The target is a bacterial transcriptional regulator of the Rrf2 family.

Target sequence: MPRDLRMSRMLHVLIHMDRHVSLATSEQISKMISTNPVVVRRMMGGLRDRGIVTSEKGHGGGWTLARSLTEVTLRDVYDAVGAPPLFNIGPNADPSDCLVEKAVDSQLKASLREAEVRLLAQFSEIWVEDLAADYESRTAGKQEIAHPSSVAANAHTGNGA

Its binding site combines the N-terminal tail and nearby loops with helices bearing arginines and valines. The binder is an 87-residue helical minibinder.

Starting sequence: PSEEELERAKKFSQGAELIIMYLNDVKQGKLSEEEQREYIRDFIEIVPEKYWEEFKESLLKEVPEEDREYMRKFLEELIKRAREELQ

Backbone model:
């Protein structure tokens, strides 16, 4: 199945809004992450429903942060995207009637579920501000900022940067 | 590739992003009927009706073979609902 990029895109947008713009329209965001404003409105709606962003009154308004990024965890963003599976626990391949294969498959699924629980617990301890600070620490060497497509893959805390 | 082919490819890419979002939300079991209709209306806005069958076949080529039958059924139901919404 194709990957759902909502979480990484939401993180990118949130950090950009905090650092560079206080108000962003769905069209401005769509250009930032190279997608359609319709897709952006759905993504930002999920964040609004969780109280992370708010829309300005009236038509032609935009999106603003409703909370400081020091108060928004990776878990909060994960929940805003609908809490999708973090691991492809695999298609449940149509298993044979072999008892050994069934037992191995069951144990692998259990191990992946345990890993997912532990990862989500870590998400609750990592704030979006920590990611923003880590990113800035890594780019302080006067390098062109690349599009941060891997933000969700590396939740390293960089408070000392 | 012509400008028309590039624009169609952009629409297909954006449509695929929406379909992935919709599919994941359906799998989570968290969509009301109204929320599903909102996804359908968004799909209609992104991918013009004249391209729906071509979009389906294009997306299926990018899906692993073991997932194609499930995705085909999902996309066929989506297109059916999209046609009903246009009526």
């Amino acid at each position: 199945m194709p990957r759902d990029l909502r979480m990484s895109r939401m993180l990118h947008v949130l950090i950009h809004m905090d650092r560079h713009v206080s108000l962003a329209t769905s069209e401005q965001i769509s250009k930032m992450i190279s997608t359609n404003p319709v897709v952006v409105r759905r993504m930002m709606g999920g964040l609004r429903d969780r109280g992370i962003v708010t829309s300005e009154k009236g038509h032609g308004g935009g999106w603003t942060l409703a909370r400081s990024l020091t108060e928004v965890t990776l878990r909060d963003v994960y929940d805003a995207v609908g809490a999708p599976p973090l691991f492809n626990i695999g298609p449940n391949a149509d298993p044979s009637d072999c008892l050994v294969e069934k037992a191995v498959d069951s144990q692998l699924k259990a191990s992946l579920r345990e890993a997912e629980v532990r990862l989500l617990a870590q998400f609750s301890e990592i704030w979006v501000e920590d990611l923003a600070a880590d990113y800035e620490s890594r780019t302080a060497g006067k390098q062109e900022i690349a599009h941060p497509s891997s933000v969700a893959a590396n939740a390293h805390t960089g408070n000392g940067a | 590739p012509s400008e028309e082919e590039l624009e169609r490819a952009k629409k297909f890419s954006q449509g695929a992003e929406l379909i992935i979002m919709y599919l994941n939300d359906v799998k989570q079991g968290k969509l009301s009927e109204e929320e599903q209709r909102e996804y359908i209306r968004d799909f209609i806005e992104i991918v013009p009706e004249k391209y729906w069958e071509e979009f389906k076949e294009s997306l299926l080529k990018e899906v692993p073979e073991e997932d194609r039958e499930y995705m085909r059924k999902f996309l066929e139901e989506l297109i059916k609902r999209a046609r009903e919404e246009l009526q």

All structures and binding effects here come from computation, not experiment.

## Round 1

Problem: Binder Ile20, in helix 1, rests against target Pro2 and Asp4. Is changing isoleucine 20 to asparagine expected to increase affinity?

Solution: No; a decrease is expected. No reliable binding pose emerges, probably because a polar amide covers the proline ring less well than a hydrophobic branch.

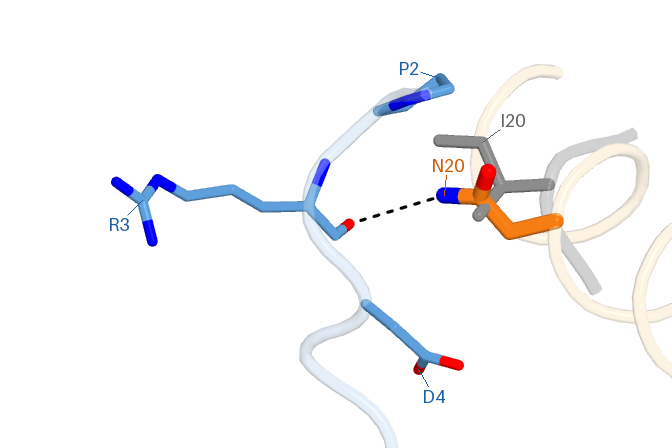
Isoleucine 20 (gray) to asparagine (orange), with target Pro2, Arg3 and Asp4 (blue). These views use one predicted model apiece and draw its polar contacts as dashes; the description keeps to bonds found in a majority of the models.

## Round 2

Problem: In binder helix 1, Glu17 forms a salt bridge with target Arg9 and a hydrogen bond with Thr35, Asn24 hydrogen-bonds to target Asp4, and Gln28 grazes the target's Gly82–Pro85 loop. Does combining glutamate 17 to tryptophan, asparagine 24 to glutamate and glutamine 28 to methionine improve or worsen binding?

Solution: It worsens predicted binding. The pose is uncertain; lost polar bonds may be responsible, but no single edit can be blamed.

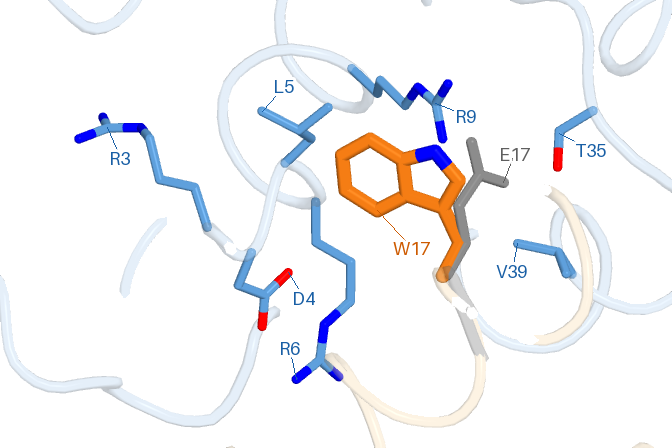
Glutamate 17 to tryptophan, overlaid on the earlier pose near target Arg9 and Thr35.

## Round 3

Problem: Binder Glu45, in helix 2, touches target Val38 and pairs with Arg41. After changing glutamate 45 to aspartate, does the binder bind more or less avidly?

Solution: Less avidly, by prediction. No dependable contacts emerge. Aspartate keeps the charge but may be too short to reach across Val38.

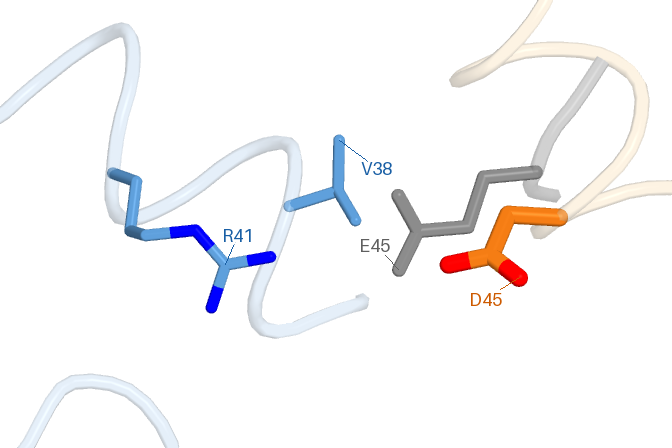
Glutamate 45 to aspartate, beside target Val38 and Arg41.

## Round 4

Problem: Binder Gln28 only brushes the target's Gly82–Pro85 loop. Is changing glutamine 28 to phenylalanine expected to increase affinity?

Solution: No; little change is expected. The ring lies against target Pro84 and Pro85, but this packing apparently adds little, and the running best keeps glutamine.

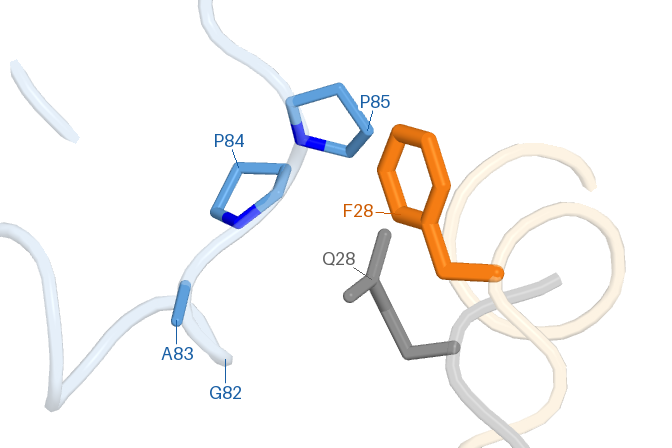
Glutamine 28 to phenylalanine, beside target Gly82 through Pro85.

## Round 5

Problem: Binder Met21, in helix 1, lies against target Arg6 and Arg42. Does changing methionine 21 to glycine improve or worsen binding?

Solution: It worsens modelled binding, leaving the pose unsettled. Glycine offers no side chain to cushion the arginines' hydrocarbon stems and may also loosen the helix.

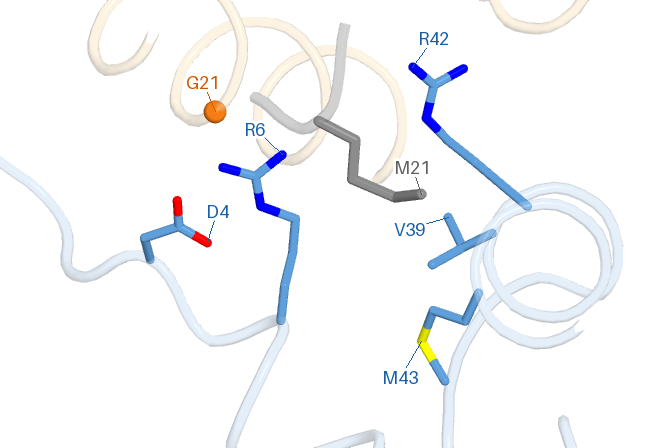
Methionine 21 to glycine, near target Arg6, Arg42 and Met43.

## Round 6

Problem: Binder Glu17 bonds to target Arg9 and Thr35, Ile20 covers target Pro2 and Asp4, and Glu38, in helix 2, skims target Arg42. After changing glutamate 17 to lysine, isoleucine 20 to lysine and glutamate 38 to valine, is binding more or less avid?

Solution: Less avid, the prediction suggests, with no trustworthy pose. The edits are not separated, but together they make the binder more positive, which probably suits an arginine-rich site poorly.

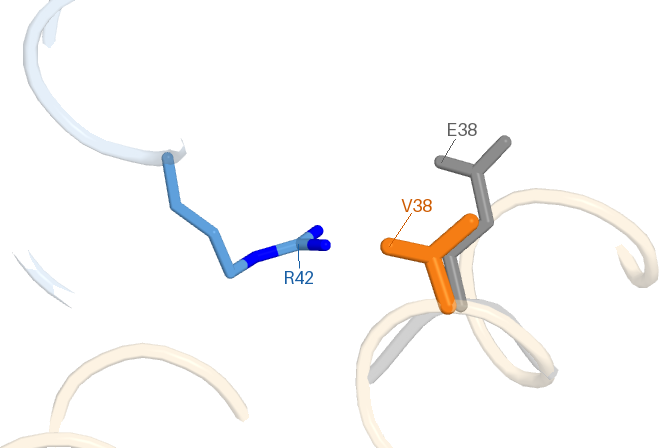
Glutamate 38 to valine, overlaid on the earlier pose near target Arg42.

## Round 7

Problem: Binder Tyr39, in helix 2, leans on target Arg42. Is changing tyrosine 39 to leucine expected to increase affinity?

Solution: No; a decrease is expected. The new contacts are uncertain, but leucine may lack the reach and flat face that fit tyrosine to this arginine.

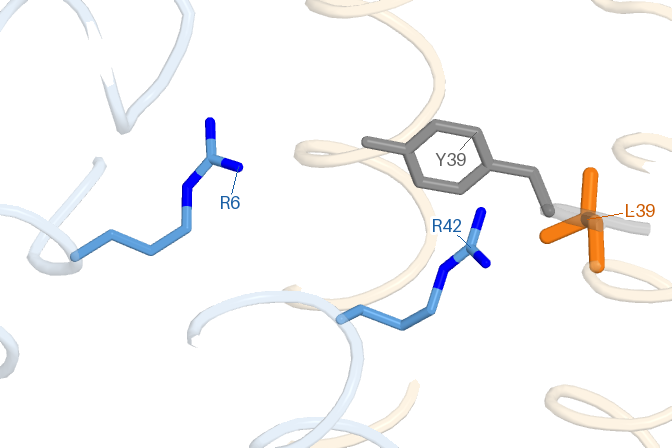
Tyrosine 39 to leucine, with target Arg6 and Arg42.

## Round 8

Problem: Binder Glu35, in helix 2, scarcely reaches target Arg42. Does changing glutamate 35 to tryptophan improve or worsen binding?

Solution: It worsens computed binding. No firm pose results, and so faint an original contact does not explain the loss.

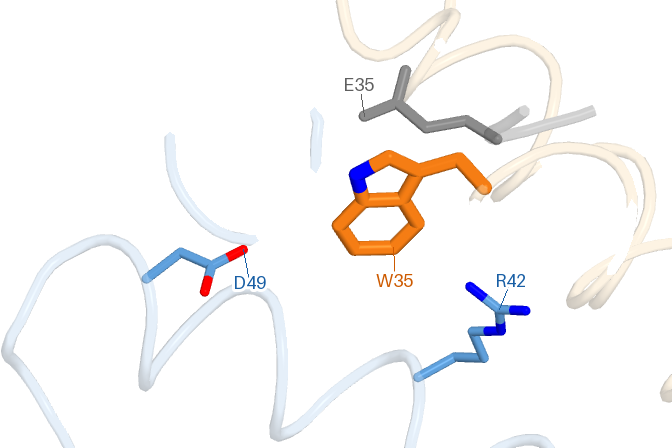
Glutamate 35 to tryptophan, with target Arg42 and Asp49.

## Round 9

Problem: Binder Asn24 hydrogen-bonds to target Asp4. After changing asparagine 24 to glutamate alone, does the binder bind more or less avidly?

Solution: Less avidly, as modelled. The binder cannot be placed reliably; its new carboxylate probably repels Asp4, to which the amide could donate a hydrogen bond.

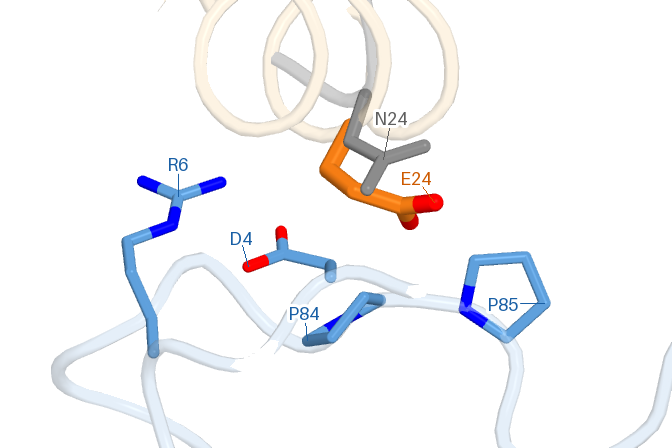
Asparagine 24 to glutamate, overlaid on the earlier pose near target Asp4 and Arg6.

## Round 10

Problem: Binder Ile46, in helix 2, sits against target Asn36 and Val38. Is changing isoleucine 46 to methionine expected to increase affinity?

Solution: No; about the same affinity is expected. Methionine touches the same residues, suggesting that either hydrophobic shape serves. The starting design remains the running best.

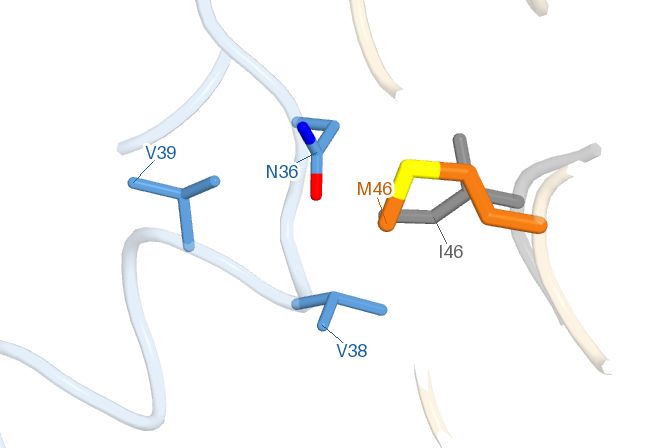
Isoleucine 46 to methionine, beside target Asn36, Val38 and Val39.

## Round 11

Problem: Binder Glu45 meets target Val38 and forms a salt bridge with Arg41. Does changing glutamate 45 to tyrosine improve or worsen binding?

Solution: It improves predicted binding, and the edit joins the running best. Tyrosine keeps the Val38 contact without the salt bridge, while binder Ile46 leaves Val38. A broad ring may cover this valine better than either acid does.

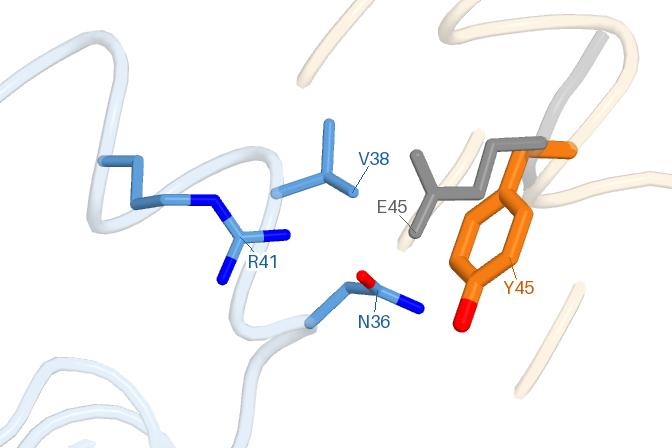
Glutamate 45 to tyrosine, near target Asn36, Val38 and Arg41.

## Round 12

Problem: Binder Glu17 lies against target Arg9 and Val39, pairing with the arginine's charge and hydrogen-bonding to Thr35. After changing glutamate 17 to glutamine, is binding more or less avid?

Solution: Far more avid, by prediction, making this the running best. Glutamine hydrogen-bonds to Arg9 and Thr35, and binder Met21 gains contact with target Val39. A neutral amide may be easier to bury than an equally long acid while satisfying the same partners.

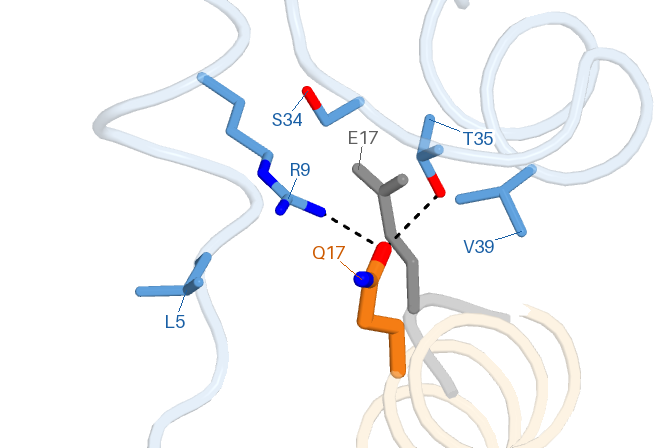
Glutamate 17 to glutamine, among target Arg9, Thr35 and Val39.

## Round 13

Problem: Binder Tyr39 rests on target Arg42. Is changing tyrosine 39 to tryptophan expected to increase affinity?

Solution: No; a large decrease is expected. Tryptophan still meets Arg42, and binder Met21 reaches target Met43. However, binder Asn24 leaves target Pro85, and binder Gln28 loses a hydrogen bond to target Ala83's backbone. The larger ring may lever the binder away from that loop.

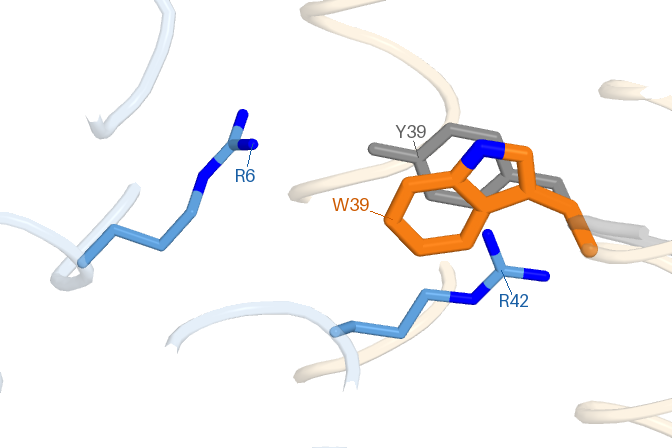
Tyrosine 39 to tryptophan, with target Arg6 and Arg42.

## Round 14

Problem: Binder Leu59, in helix 3, just grazes target Pro2. Does changing leucine 59 to tyrosine improve or worsen binding?

Solution: It greatly worsens predicted binding. With no dependable pose, the contacts offer no explanation.

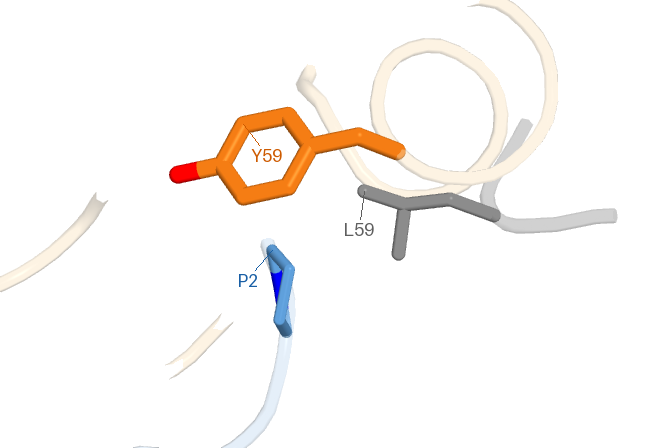
Leucine 59 to tyrosine, beside target Pro2.

## Round 15

Problem: In the running best, binder Gln28 hydrogen-bonds to target Ala83's backbone. After changing glutamine 28 to lysine, does the binder bind more or less avidly?

Solution: Far less avidly, as computed. Lysine touches target Gly82 without that bond, and binder Met21 loses its backbone hydrogen bond to target Arg6. Position 28, tolerant in the starting design, seems to matter more once it bonds to the loop.

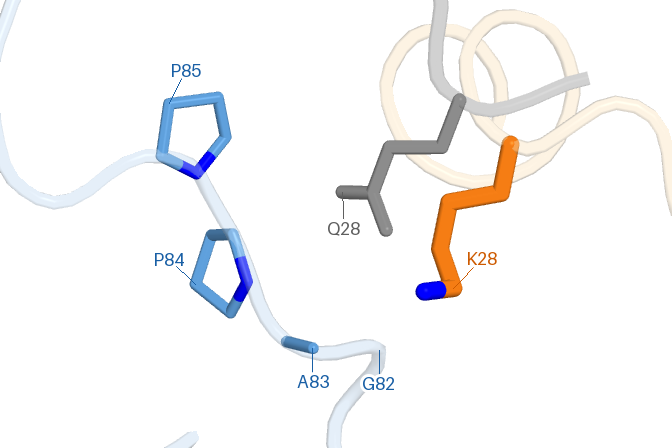
Glutamine 28 to lysine, beside target Gly82 through Pro85.

## Round 16

Problem: Binder Phe12, in helix 1, has no lasting target contact, Gln17 bonds to target Arg9 and Thr35, and Leu59 brushes target Pro2. Is combining phenylalanine 12 to isoleucine, glutamine 17 to aspartate and leucine 59 to tyrosine expected to increase affinity?

Solution: Yes, an increase is expected, and all three enter the running best. Ile12 makes no steady contact. Asp17 forms a salt bridge with target Arg9, hydrogen-bonds to Thr35 and touches Val39. Binder Tyr59 and Glu62 settle against target Pro2, and Glu62 bonds backbone to backbone with target Met1.

Binder Asn24 switches its hydrogen bond from target Asp4 to Gly82's backbone, binder Leu18 leaves target Val39, and binder Met21 loses its backbone bond to target Arg6. Since Tyr59 alone lowers predicted binding, its fit probably depends on the accompanying edits; none earns individual credit.

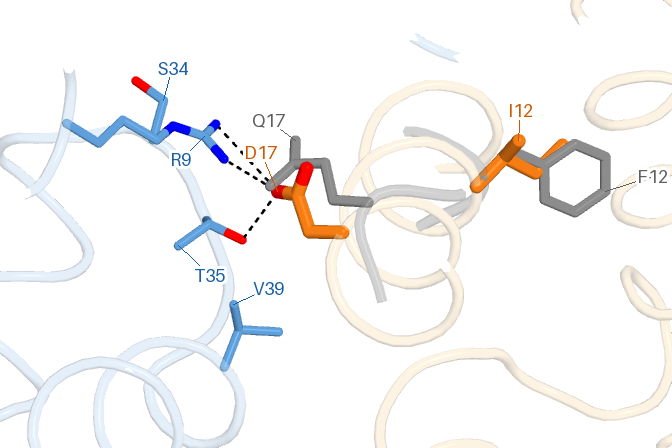
Glutamine 17 to aspartate and phenylalanine 12 to isoleucine, with target Arg9, Thr35 and Val39.

## Round 17

Problem: Binder Asp17 engages target Arg9, Thr35 and Val39. Does changing aspartate 17 to alanine improve or worsen binding?

Solution: It sharply worsens modelled binding, so aspartate stays. The pose becomes uncertain, probably because a methyl group can supply neither a salt bridge nor a hydrogen bond.

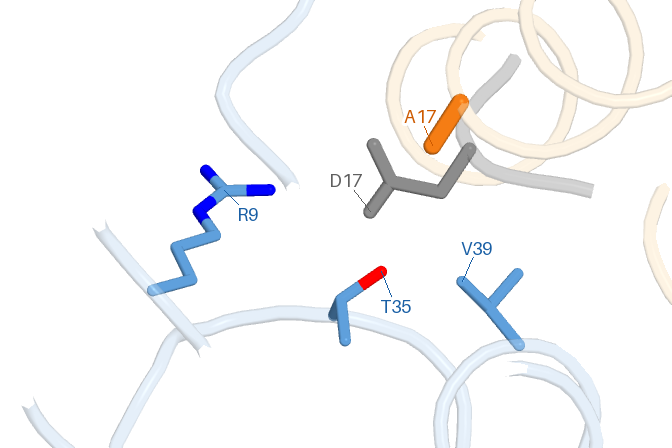
Aspartate 17 to alanine, with target Arg9, Thr35 and Val39.

## What the target wants

The overall best is the round 16 design, predicted to bind far better than the start. It carries Ile12, Asp17, Tyr45 and Tyr59.

Final sequence: PSEEELERAKKISQGADLIIMYLNDVKQGKLSEEEQREYIRDFIYIVPEKYWEEFKESYLKEVPEEDREYMRKFLEELIKRAREELQ

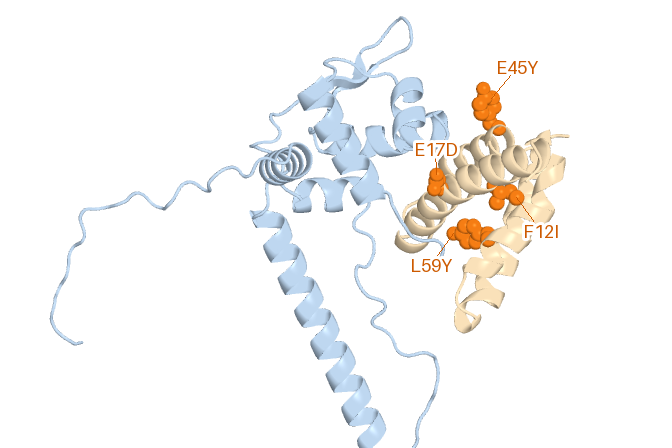
The final complex, with the target pale blue, the binder pale orange and side chains that differ from the start as orange spheres.

On binder helix 1, the predictions favor a polar partner for target Arg9 and Thr35 at position 17: glutamine, or aspartate alongside Ile12 and Tyr59. They favor hydrophobic Ile20 over target Pro2, Met21 against target Arg6 and Arg42, and neutral amides at 24 and 28, which end up bonded to target Gly82's backbone. Binder Gln14 and Leu23 also meet the target but remain untested.

On helix 2, they favor tyrosine at 39 against target Arg42, which also pairs with the untested binder Asp42, and tyrosine at 45 over target Val38. Isoleucine and methionine look equivalent at 46 in the starting design.

They argue against stripping the side chain from 17 or 21, placing asparagine at 20, glutamate at 24, lysine at 28, tryptophan at 35 or aspartate at 45, replacing Tyr39 with leucine or tryptophan, and introducing Tyr59 alone.